How does a protein grip a patch that is both oily and charged? The target, a C-type lectin domain-containing protein from Biomphalaria, poses that problem with a helix that carries phenylalanines beside an arginine, bordered by a strand and by loops. Aromatic rings favor being covered, whereas a charged group is costly to take out of water unless it finds a partner. The binder is a nanobody.

Target sequence: MKMLLFLLPLTLSVVESSILDTTQLDRISFGSKTYLISKILVDNFQAAQQFCNNFGAYVAEVDTEGEFQFLQAFQRFYPELQNLYISGSDAASENTWVHQRTGAEVGFLRWTTGQPSNTWGNENCLELTLADASGMNDMKCVYPERPIRILCEKDASSNF

Starting nanobody: EVQLVESGGGLVQPGGSLRLSCAASGFTLSTSDNAWYRQAPGKGRELVAGITRNGPTLYADSVKGRFTISRDNAKNTLYLQMNSLRPEDTAVYYCAAIKLRTGNPGDYITYWGQGTLVTVSS

Folding the sequences together gives this model.
């Protein structure tokens, strides 16, 4: 796979991608966002974020009802991606959800039935799931017994 | 009985256009999420474009701006308009319908067409 490794061109790349990673990611767009899709399993949120950062992206931040409905439909198109870490944590203050990257309050939440169930200090991250017909579930930020997949995003014009 | 039948594939020169059709029978296409997938020789199947039952569309980055998915509810037919075709678009294109099974929330089934071959070469 020798010609898939690009020398870093000076003209356009302000976000470093891993030139040592031989895995190509599928890309899907919605609005001004591009999502990067991987089948890799991770057992904690920090690993998910680091993976996305290696591609100049970050763990997906679901901002609107429209984006949520698109991603749920997307999960139906990709059945292996039924459980994904997404951005959101209430570790600093219970039931106050913030994006880990920015500290900004999560402005859109769509819980699955009976969620959030938070088992006191150990379900402080979010997943997007199809296993229950609609949505978001709080889960452990470190969960080696149940690794799940990742959804990364980047803005189309995000060069900073 | 559910059927999806693709048509419109063929040989086309780079820069050309094709329109794929997928006629559905045995169910109403707009009650499902619908998509086009493709599979090039020696590669896995990949999503090309999707349209949800509620209307919103999505596209793989490799085709965004060149391909358009649409659904004609009166004809119960899904379309893929492919413009500015490139050799890397050469693949078998499959229509898919993703339906919720009756009585089982969150339990989806995918119906597939037989595929139609698109070859882009000079």
């Amino acid at each position: 796979m020798k010609m898939l490794l690009f020398l870093l061109p000076l003209t356009l790349s302000v976000v470093e991608s891993s030139i040592l990673d031989t895995t190509q990611l599928d890309r899907i767009s919605f609005g001004s966002k591009t999502y990067l899709i991987s089948k890799i399993l991770v057992d904690n949120f920090q690993a998910a974020q680091q993976f996305c950062n290696n591609f100049g992206a970050y763990v997906a931040e679901v901002d609107t009802e429209g984006e949520f409905q698109f991603l749920q439909a997307f999960q139906r198109f990709y059945p292996e991606l039924q459980n994904l870490y997404i951005s959101g944590s209430d570790a600093a203050s219970e039931n106050t959800w913030v994006h880990q990257r920015t500290g900004a309050e999560v402005g859109f939440l769509r819980w699955t039935t009976g969620q959030p169930s938070n088992t006191w200090g150990n379900e402080n991250c979010l997943e997007l799931t199809l296993a229950d017909a609609s949505g978001m579930n709080d889960m452990k930020c470190v969960y080696p017994e149940r690794p799940i997949r990742i959804l990364c995003e980047k803005d189309a014009s995000s060069n900073f | 009985e559910v059927q999806l039948v693709e048509s419109g594939g063929g040989l086309v020169q780079p820069g050309g256009s094709l329109r794929l059709s997928c006629a559905a029978s045995g169910f109403t296409l707009s009650t499902s999420d619908n998509a086009w997938y493709r599979q090039a020789p020696g590669k896995g199947r990949e999503l090309v474009a999707g349209i949800t039952r509620n209307g919103p569309t999505l596209y793989a980055d490799s085709v965004k701006g060149r391909f358009t998915i649409s659904r004609d509810n009166a004809k119960n037919t899904l379309y893929l308009q492919m413009n500015s075709l490139r050799p890397e678009d050469t693949a078998v294109y499959y229509c898919a319908a993703i339906k919720l099974r009756t009585g089982n929330p969150g339990d989806y089934i995918t119906y597939w067409g037989q595929g139609t071959l698109v070859t882009v070469s000079s």

All structures here are predicted, and every verdict on binding is computed from their interfaces rather than measured. Residues are numbered sequentially along each chain, not by an antibody scheme. Each mutant is compared with the reference, the best design up to that point.

The mutation L58R replaces the binder's Leu58, a CDR2 residue resting against the target's Phe70, Phe74 and Phe77. True or false: this mutant is predicted to bind less tightly than the starting design. True, and by a wide margin, so the start remains the reference. The mutant cannot be placed on the target with confidence, probably because a charged side chain is poorly suited to burial in this oily cluster.

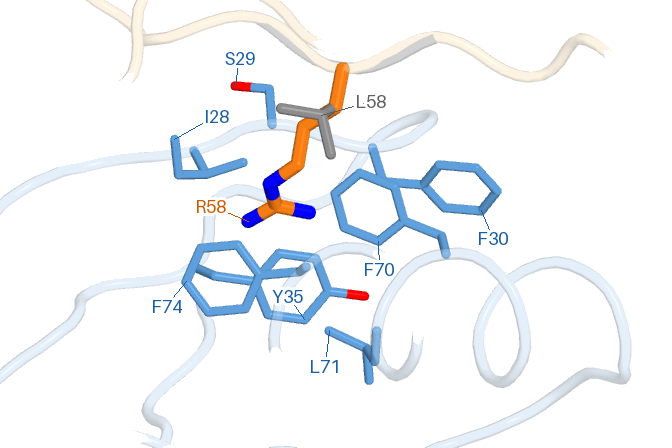
L58R laid onto the earlier pose, with the old side chain gray, the new one orange and target residues, including Phe70 and Phe74, blue. Only one of the repeated predictions is pictured each time, with dashes for its possible hydrogen bonds; some don't hold up in repeat predictions, and the text doesn't count them.

In CDR3, the binder's Pro105 has no lasting contact with the target. In the computational model, does P105M tighten or loosen the complex? Neither; modelled binding is about the same, and proline stays. Methionine finds no steady partner either, so its hydrophobic length seems to go unused.

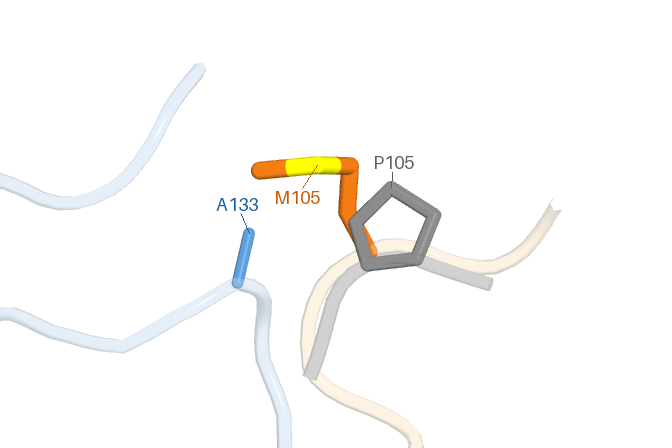
P105M, shown with the target's Ala133.

Now L58F exchanges the binder's leucine, with its contacts to the target's Phe70, Phe74 and Phe77, for an aromatic residue. Would you expect that to destabilise the complex? No, the complex is likely stabilised, and this mutant becomes the reference. Phe58 keeps those partners and also reaches the target's Ile28, suggesting that the ring fills the hydrophobic patch more fully.

The nanobody shifts as well. Its Leu100 meets the target's Arg76 and its Glu46 leaves the like-charged target Asp26, although its Asp61 loses a hydrogen bond to the target's Ser29.

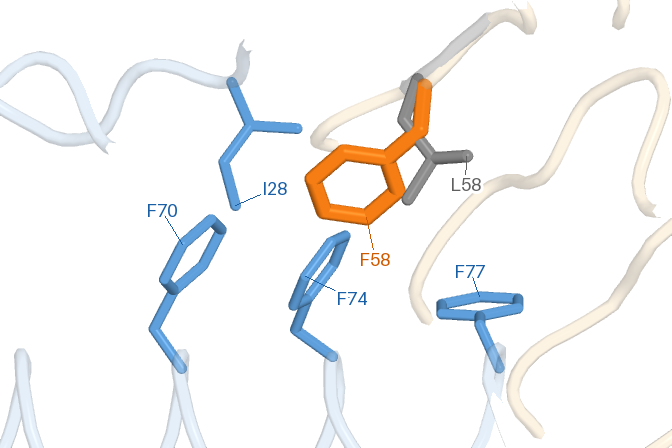
L58F among the target's Ile28, Phe70, Phe74 and Phe77, with the old binder laid onto the new pose.

The binder's Gly50, in CDR2, grazes the target's Phe77, while its Leu100, in CDR3, lies against the target's Arg76. True or false: G50T with L100Y would boost predicted affinity. False; predicted affinity falls steeply, and neither mutation is kept. No reliable arrangement of the complex emerges. Both mutations add bulk, so crowding is plausible, but their effects cannot be separated.

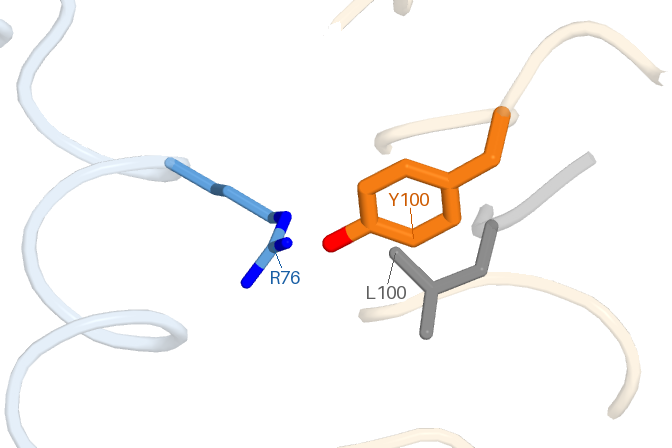
L100Y, shown with the target's Arg76.

In the current reference, the binder's Pro105 touches the target's Ser134 and makes a backbone hydrogen bond to Arg76. Is the interaction likely to be reinforced by P105N? Yes, it is likely reinforced, and the mutation is carried forward.

Asn105 hydrogen-bonds to the target's Gln69, Gln72 and Arg76, rests against Gln72, and makes backbone hydrogen bonds to Arg76 and Ser134. Next door, the binder's Asn104 gains a hydrogen bond to the backbone of the target's Asp132. An amide can both donate and accept hydrogen bonds, which probably suits this polar rim. Methionine has no such group, though it was tried before the binder shifted.

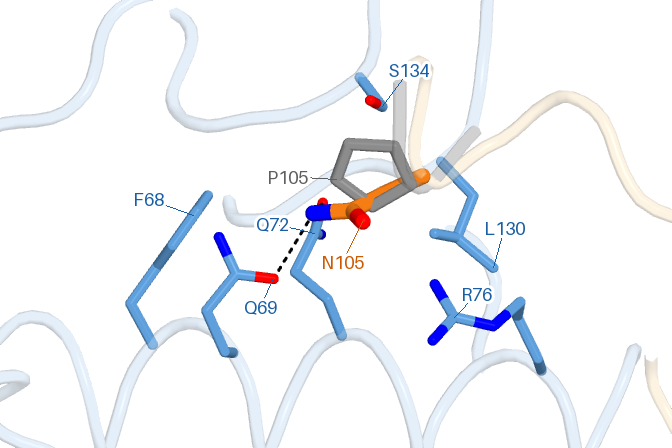
P105N, with target residues including Gln69, Gln72, Arg76 and Ser134.

R53T removes the binder's Arg53, a CDR2 residue whose positive charge sits near that of the target's Arg76. True or false: the mutant is expected to bind less tightly than the reference. True, predicted binding is far weaker, so arginine stays.

Thr53 makes no steady contact, and the nanobody moves. Its Leu100 parts from the target's Arg76, and its Asn104 loses hydrogen bonds to the target's Asp132 and Ser134. Arg53 may help hold the binder in position despite the apparent repulsion, but its own contacts do not explain how.

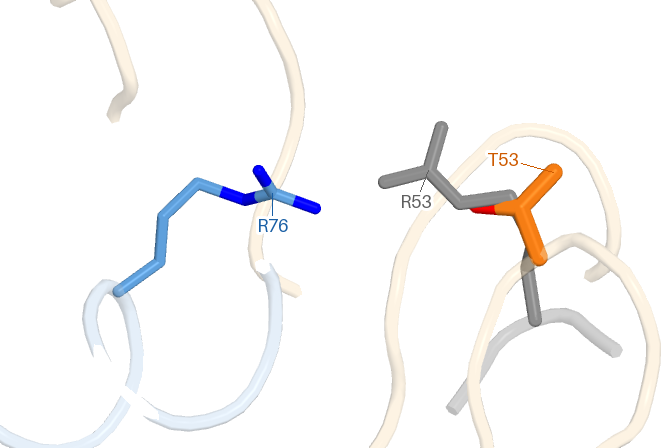
R53T, shown with the target's Arg76.

The binder's Ala35, in CDR1, touches the target's Phe77, and its Tyr108, in CDR3, leans on the target's Arg76. In the model, do A35S and Y108Q together tighten or loosen the complex? They loosen the modelled complex greatly, and both are dropped. The mutant has no trustworthy placement. A hydroxyl beside the phenyl ring, the loss of an aromatic face beside the arginine, or both could be responsible.

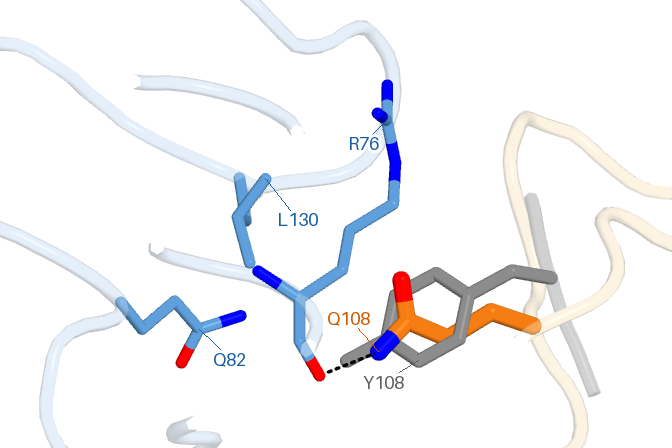
Y108Q, with the target's Arg76, Gln82 and Leu130.

The binder's Thr52, in CDR2, only brushes the target's Phe70 and Ala73. Would you expect T52I to destabilise the complex? No, stability likely stays about the same, and the reference is unchanged. Ile52 settles against the target's Phe70, Ala73 and Phe77. Meanwhile the target's Arg76 is no longer near the binder's Arg53 and loses a hydrogen bond with the binder's Asn105, so gains and losses may cancel.

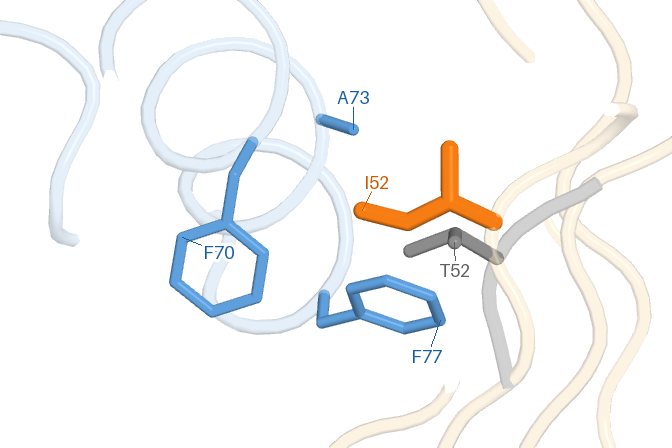
T52I, with the target's Phe70, Ala73 and Phe77.

In CDR3, the binder's Gly106 skims the target's Leu130 and Ser134. True or false: G106A would raise the computed affinity. False; computed affinity stays roughly level, and glycine remains. Alanine contacts the target's Leu130, Ala133 and Ser134, but hydrogen bonds from the binder's Asn104 and Asn105 to the target's Asp132 and Ser134, respectively, disappear. The methyl group appears to trade polar contacts for packing.

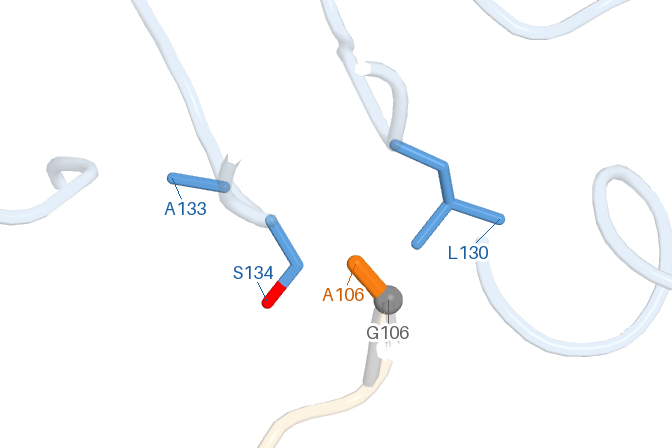
G106A, with the target's Leu130, Ala133 and Ser134.

The binder's Asp33, in CDR1, forms a salt bridge with the target's Arg76 and touches Phe77. Is D33V likely to reinforce the interaction? No, it is likely to undermine it severely, and the mutation is discarded. The prediction gives no dependable binding position. Valine could in principle lie against a phenyl ring, but it cannot balance the arginine's charge, which is the probable cost.

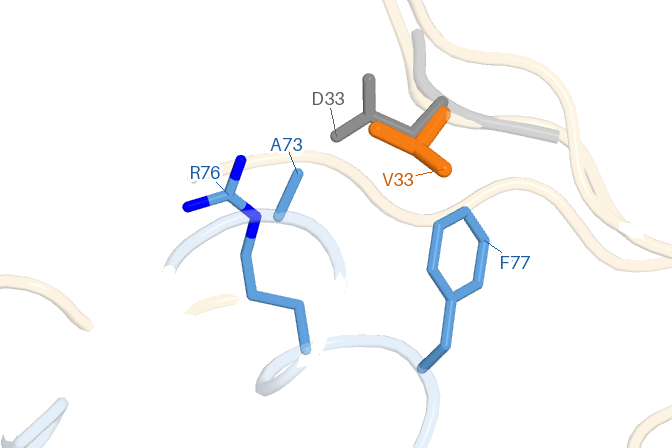
D33V laid onto the earlier pose, with the target's Ala73, Arg76 and Phe77.

G106L puts a branched side chain where the binder's glycine lightly touches the target's Leu130 and Ser134. True or false: this mutant is predicted to hold the target less tightly than the reference does. True, its predicted hold is weaker, so it is set aside.

Leu106 meets the target's Ala131, Asp132 and Ala133. However, the binder's Asp33 loses its salt bridge to the target's Arg76, and its Asn104 loses hydrogen bonds to the target's Asp132 and Ser134. There seems to be room for alanine here, whereas leucine disturbs more than its packing repays.

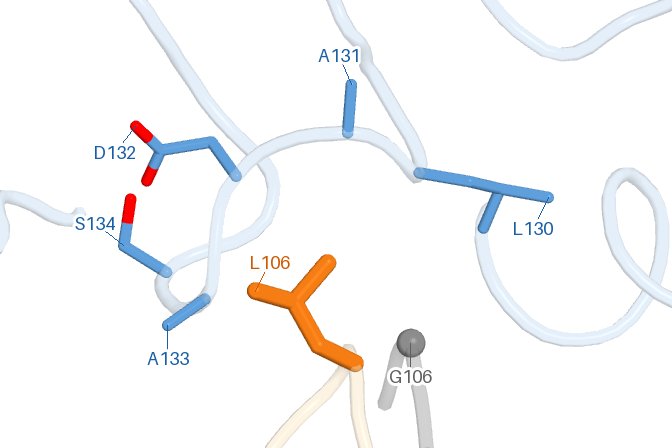
G106L beside the target loop from Leu130 to Ser134.

The binder's Ile98, in CDR3, sits against the target's Arg76 and Phe77. Does I98N tighten or loosen the modelled complex? Neither to any clear degree, so isoleucine is retained. Asn98 keeps both neighbours and hydrogen-bonds to the backbone of Arg76, while the binder's Tyr37 gains packing against the target's Phe77. These additions may make up for the lost hydrophobic surface.

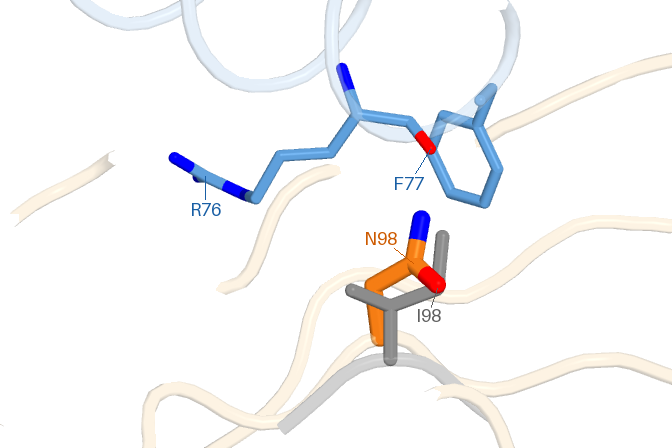
I98N, with the target's Arg76 and Phe77.

Y108E introduces a negative charge where the binder's Tyr108 rests on the target's positive Arg76. Would you expect it to destabilise the complex? Yes, the complex is likely much less stable, and tyrosine stays. No convincing docked structure results. An opposite charge is apparently no substitute for the ring, which may provide a broad packing surface or cation–π attraction. That would also fit the earlier mutant containing Y108Q.

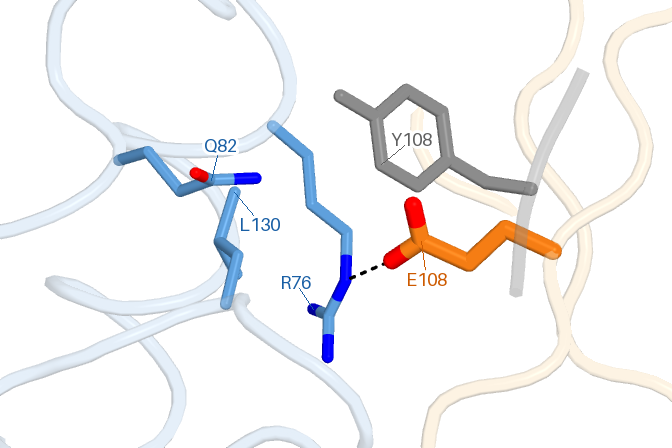
Y108E, with the target's Arg76, Gln82 and Leu130.

D33Y and N105T come together. The binder's Asp33 pairs with the target's Arg76 and touches Phe77, while its Asn105 hydrogen-bonds to the target's Gln69, Gln72, Arg76 and Ser134. True or false: the pair would boost expected affinity. False; expected affinity drops sharply, and the reference stands. Where this mutant would sit is uncertain. Given the result for D33V, losing the aspartate could be enough, so the effect of threonine remains unknown.

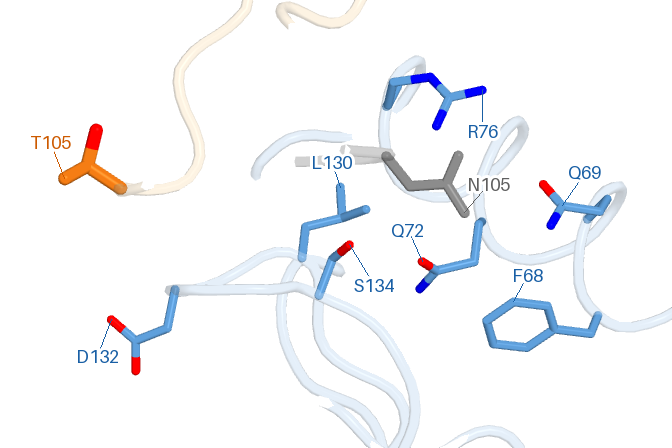
N105T laid onto the earlier pose, with target residues including Gln69, Gln72, Arg76 and Ser134.

In CDR2, the binder's Thr52 has only glancing contact with the target's Phe70 and Ala73, and its Pro56 lies against the target's Phe30 and Phe70. Is the interaction likely to be reinforced by T52I with P56L? Yes, it is likely strengthened, and both mutations enter the reference.

Ile52 now touches the target's Phe77, and Leu56 its Phe30. The binder's Phe58 also reaches Phe30, while its Tyr59 and Asp61 gain backbone-to-backbone hydrogen bonds with the target's Ser29 and Arg27, respectively. Since T52I alone made little difference, P56L probably matters, by itself or in combination. Removing proline's constraint may let this stretch align with the target's strand.

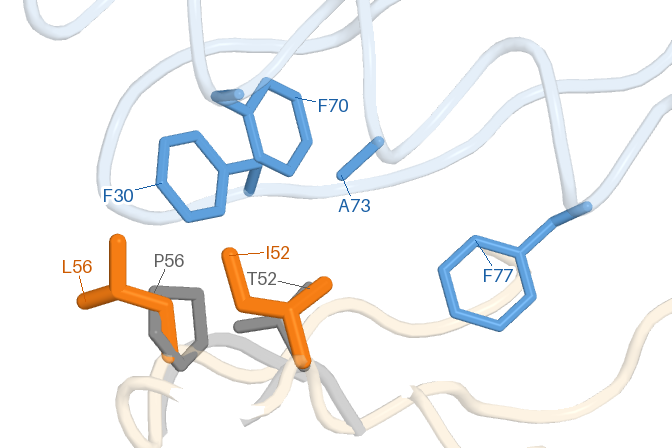
T52I and P56L, with the target's Phe30, Phe70, Ala73 and Phe77.

The binder's Ile109, in CDR3, has no consistent partner on the target. True or false: the I109Y mutant is predicted to bind less tightly than the reference. False; predicted binding is roughly equal, and the mutation is not adopted. Tyr109 also stays out of steady contact, which probably explains the result, although the binder's framework residue Leu47 picks up the target's Ile28.

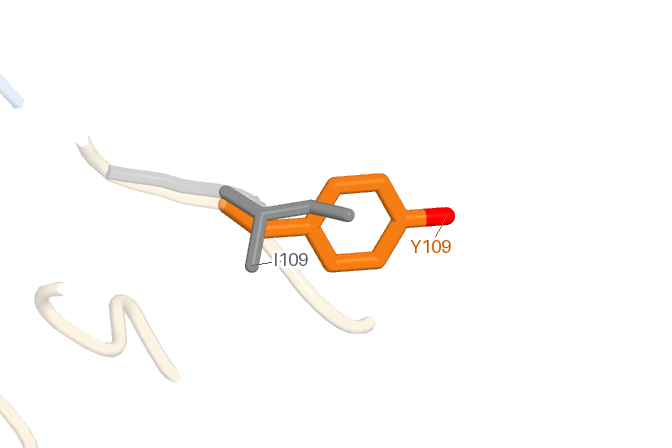
I109Y, with no target residue near enough to be drawn.

The binder's Phe58 now lies among the target's Ile28, Phe30, Phe70, Phe74 and Phe77. In the computational model, does F58V tighten or loosen the complex? It loosens the modelled complex considerably, so phenylalanine stays.

Val58 reaches only Phe70 and Phe77. The binder's Leu100 also leaves the target's Arg76, and its Asn105 loses a hydrogen bond to the target's Gln72 and a backbone one to Arg76. Taken with leucine and arginine, this suggests that the position needs size as well as hydrophobicity.

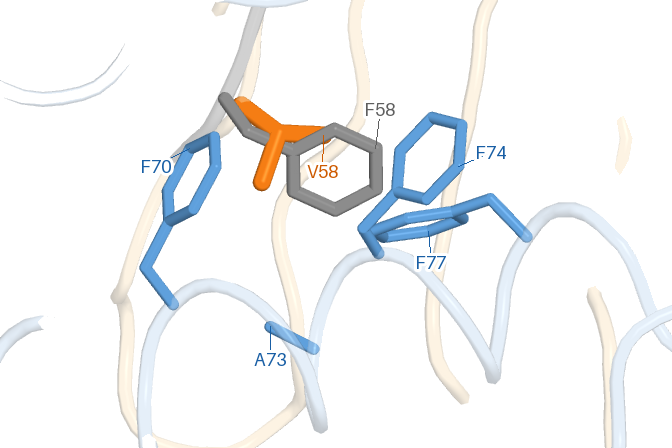
F58V with the target's Phe70, Ala73, Phe74 and Phe77, the old binder laid onto the new pose.

The best design overall carries T52I, P56L, L58F and P105N. It is predicted to bind far better than the start, with moderate confidence in its modelled interface.

Final nanobody: EVQLVESGGGLVQPGGSLRLSCAASGFTLSTSDNAWYRQAPGKGRELVAGIIRNGLTFYADSVKGRFTISRDNAKNTLYLQMNSLRPEDTAVYYCAAIKLRTGNNGDYITYWGQGTLVTVSS

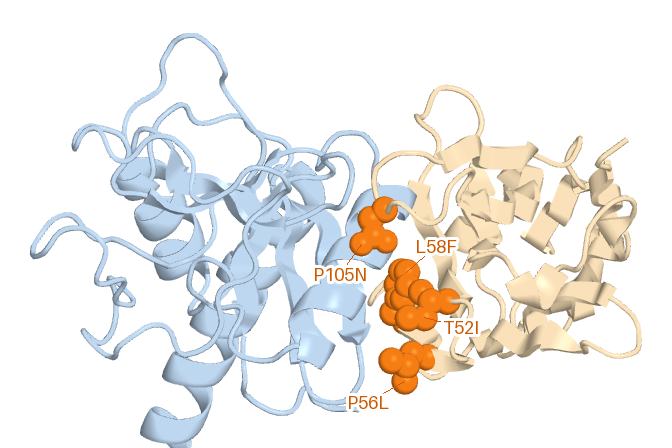
The final complex, with the target pale blue, the binder pale orange and side chains that differ from the start as orange spheres.

On the target's aromatic patch, the predictions favor broad hydrophobic cover. A large ring at binder position 58 spans the helix and the strand, supported by Ile52 and Leu56 as a pair. The binder's Ala35, Leu47 and Ile98 surround the target's Phe77, with asparagine tolerated at 98, and its Tyr37 hydrogen-bonds to that residue's backbone. The backbones of binder residues 59 and 61 pair with the target's strand.

Around the target's Arg76, the predictions favor a mixed setting on the binder: aspartate at 33 for the salt bridge, tyrosine at 108 and leucine at 100 for packing, and asparagine at 105 for hydrogen bonds along the polar rim. They also prefer arginine to threonine at 53, despite the neighbouring like charge.

They disfavor a charged or small side chain at binder position 58, a hydrophobic replacement for Asp33, glutamate in place of Tyr108, and leucine-sized bulk at 106. Added packing offers little predicted benefit when it costs the polar contacts around the target's Arg76 and the nearby loop.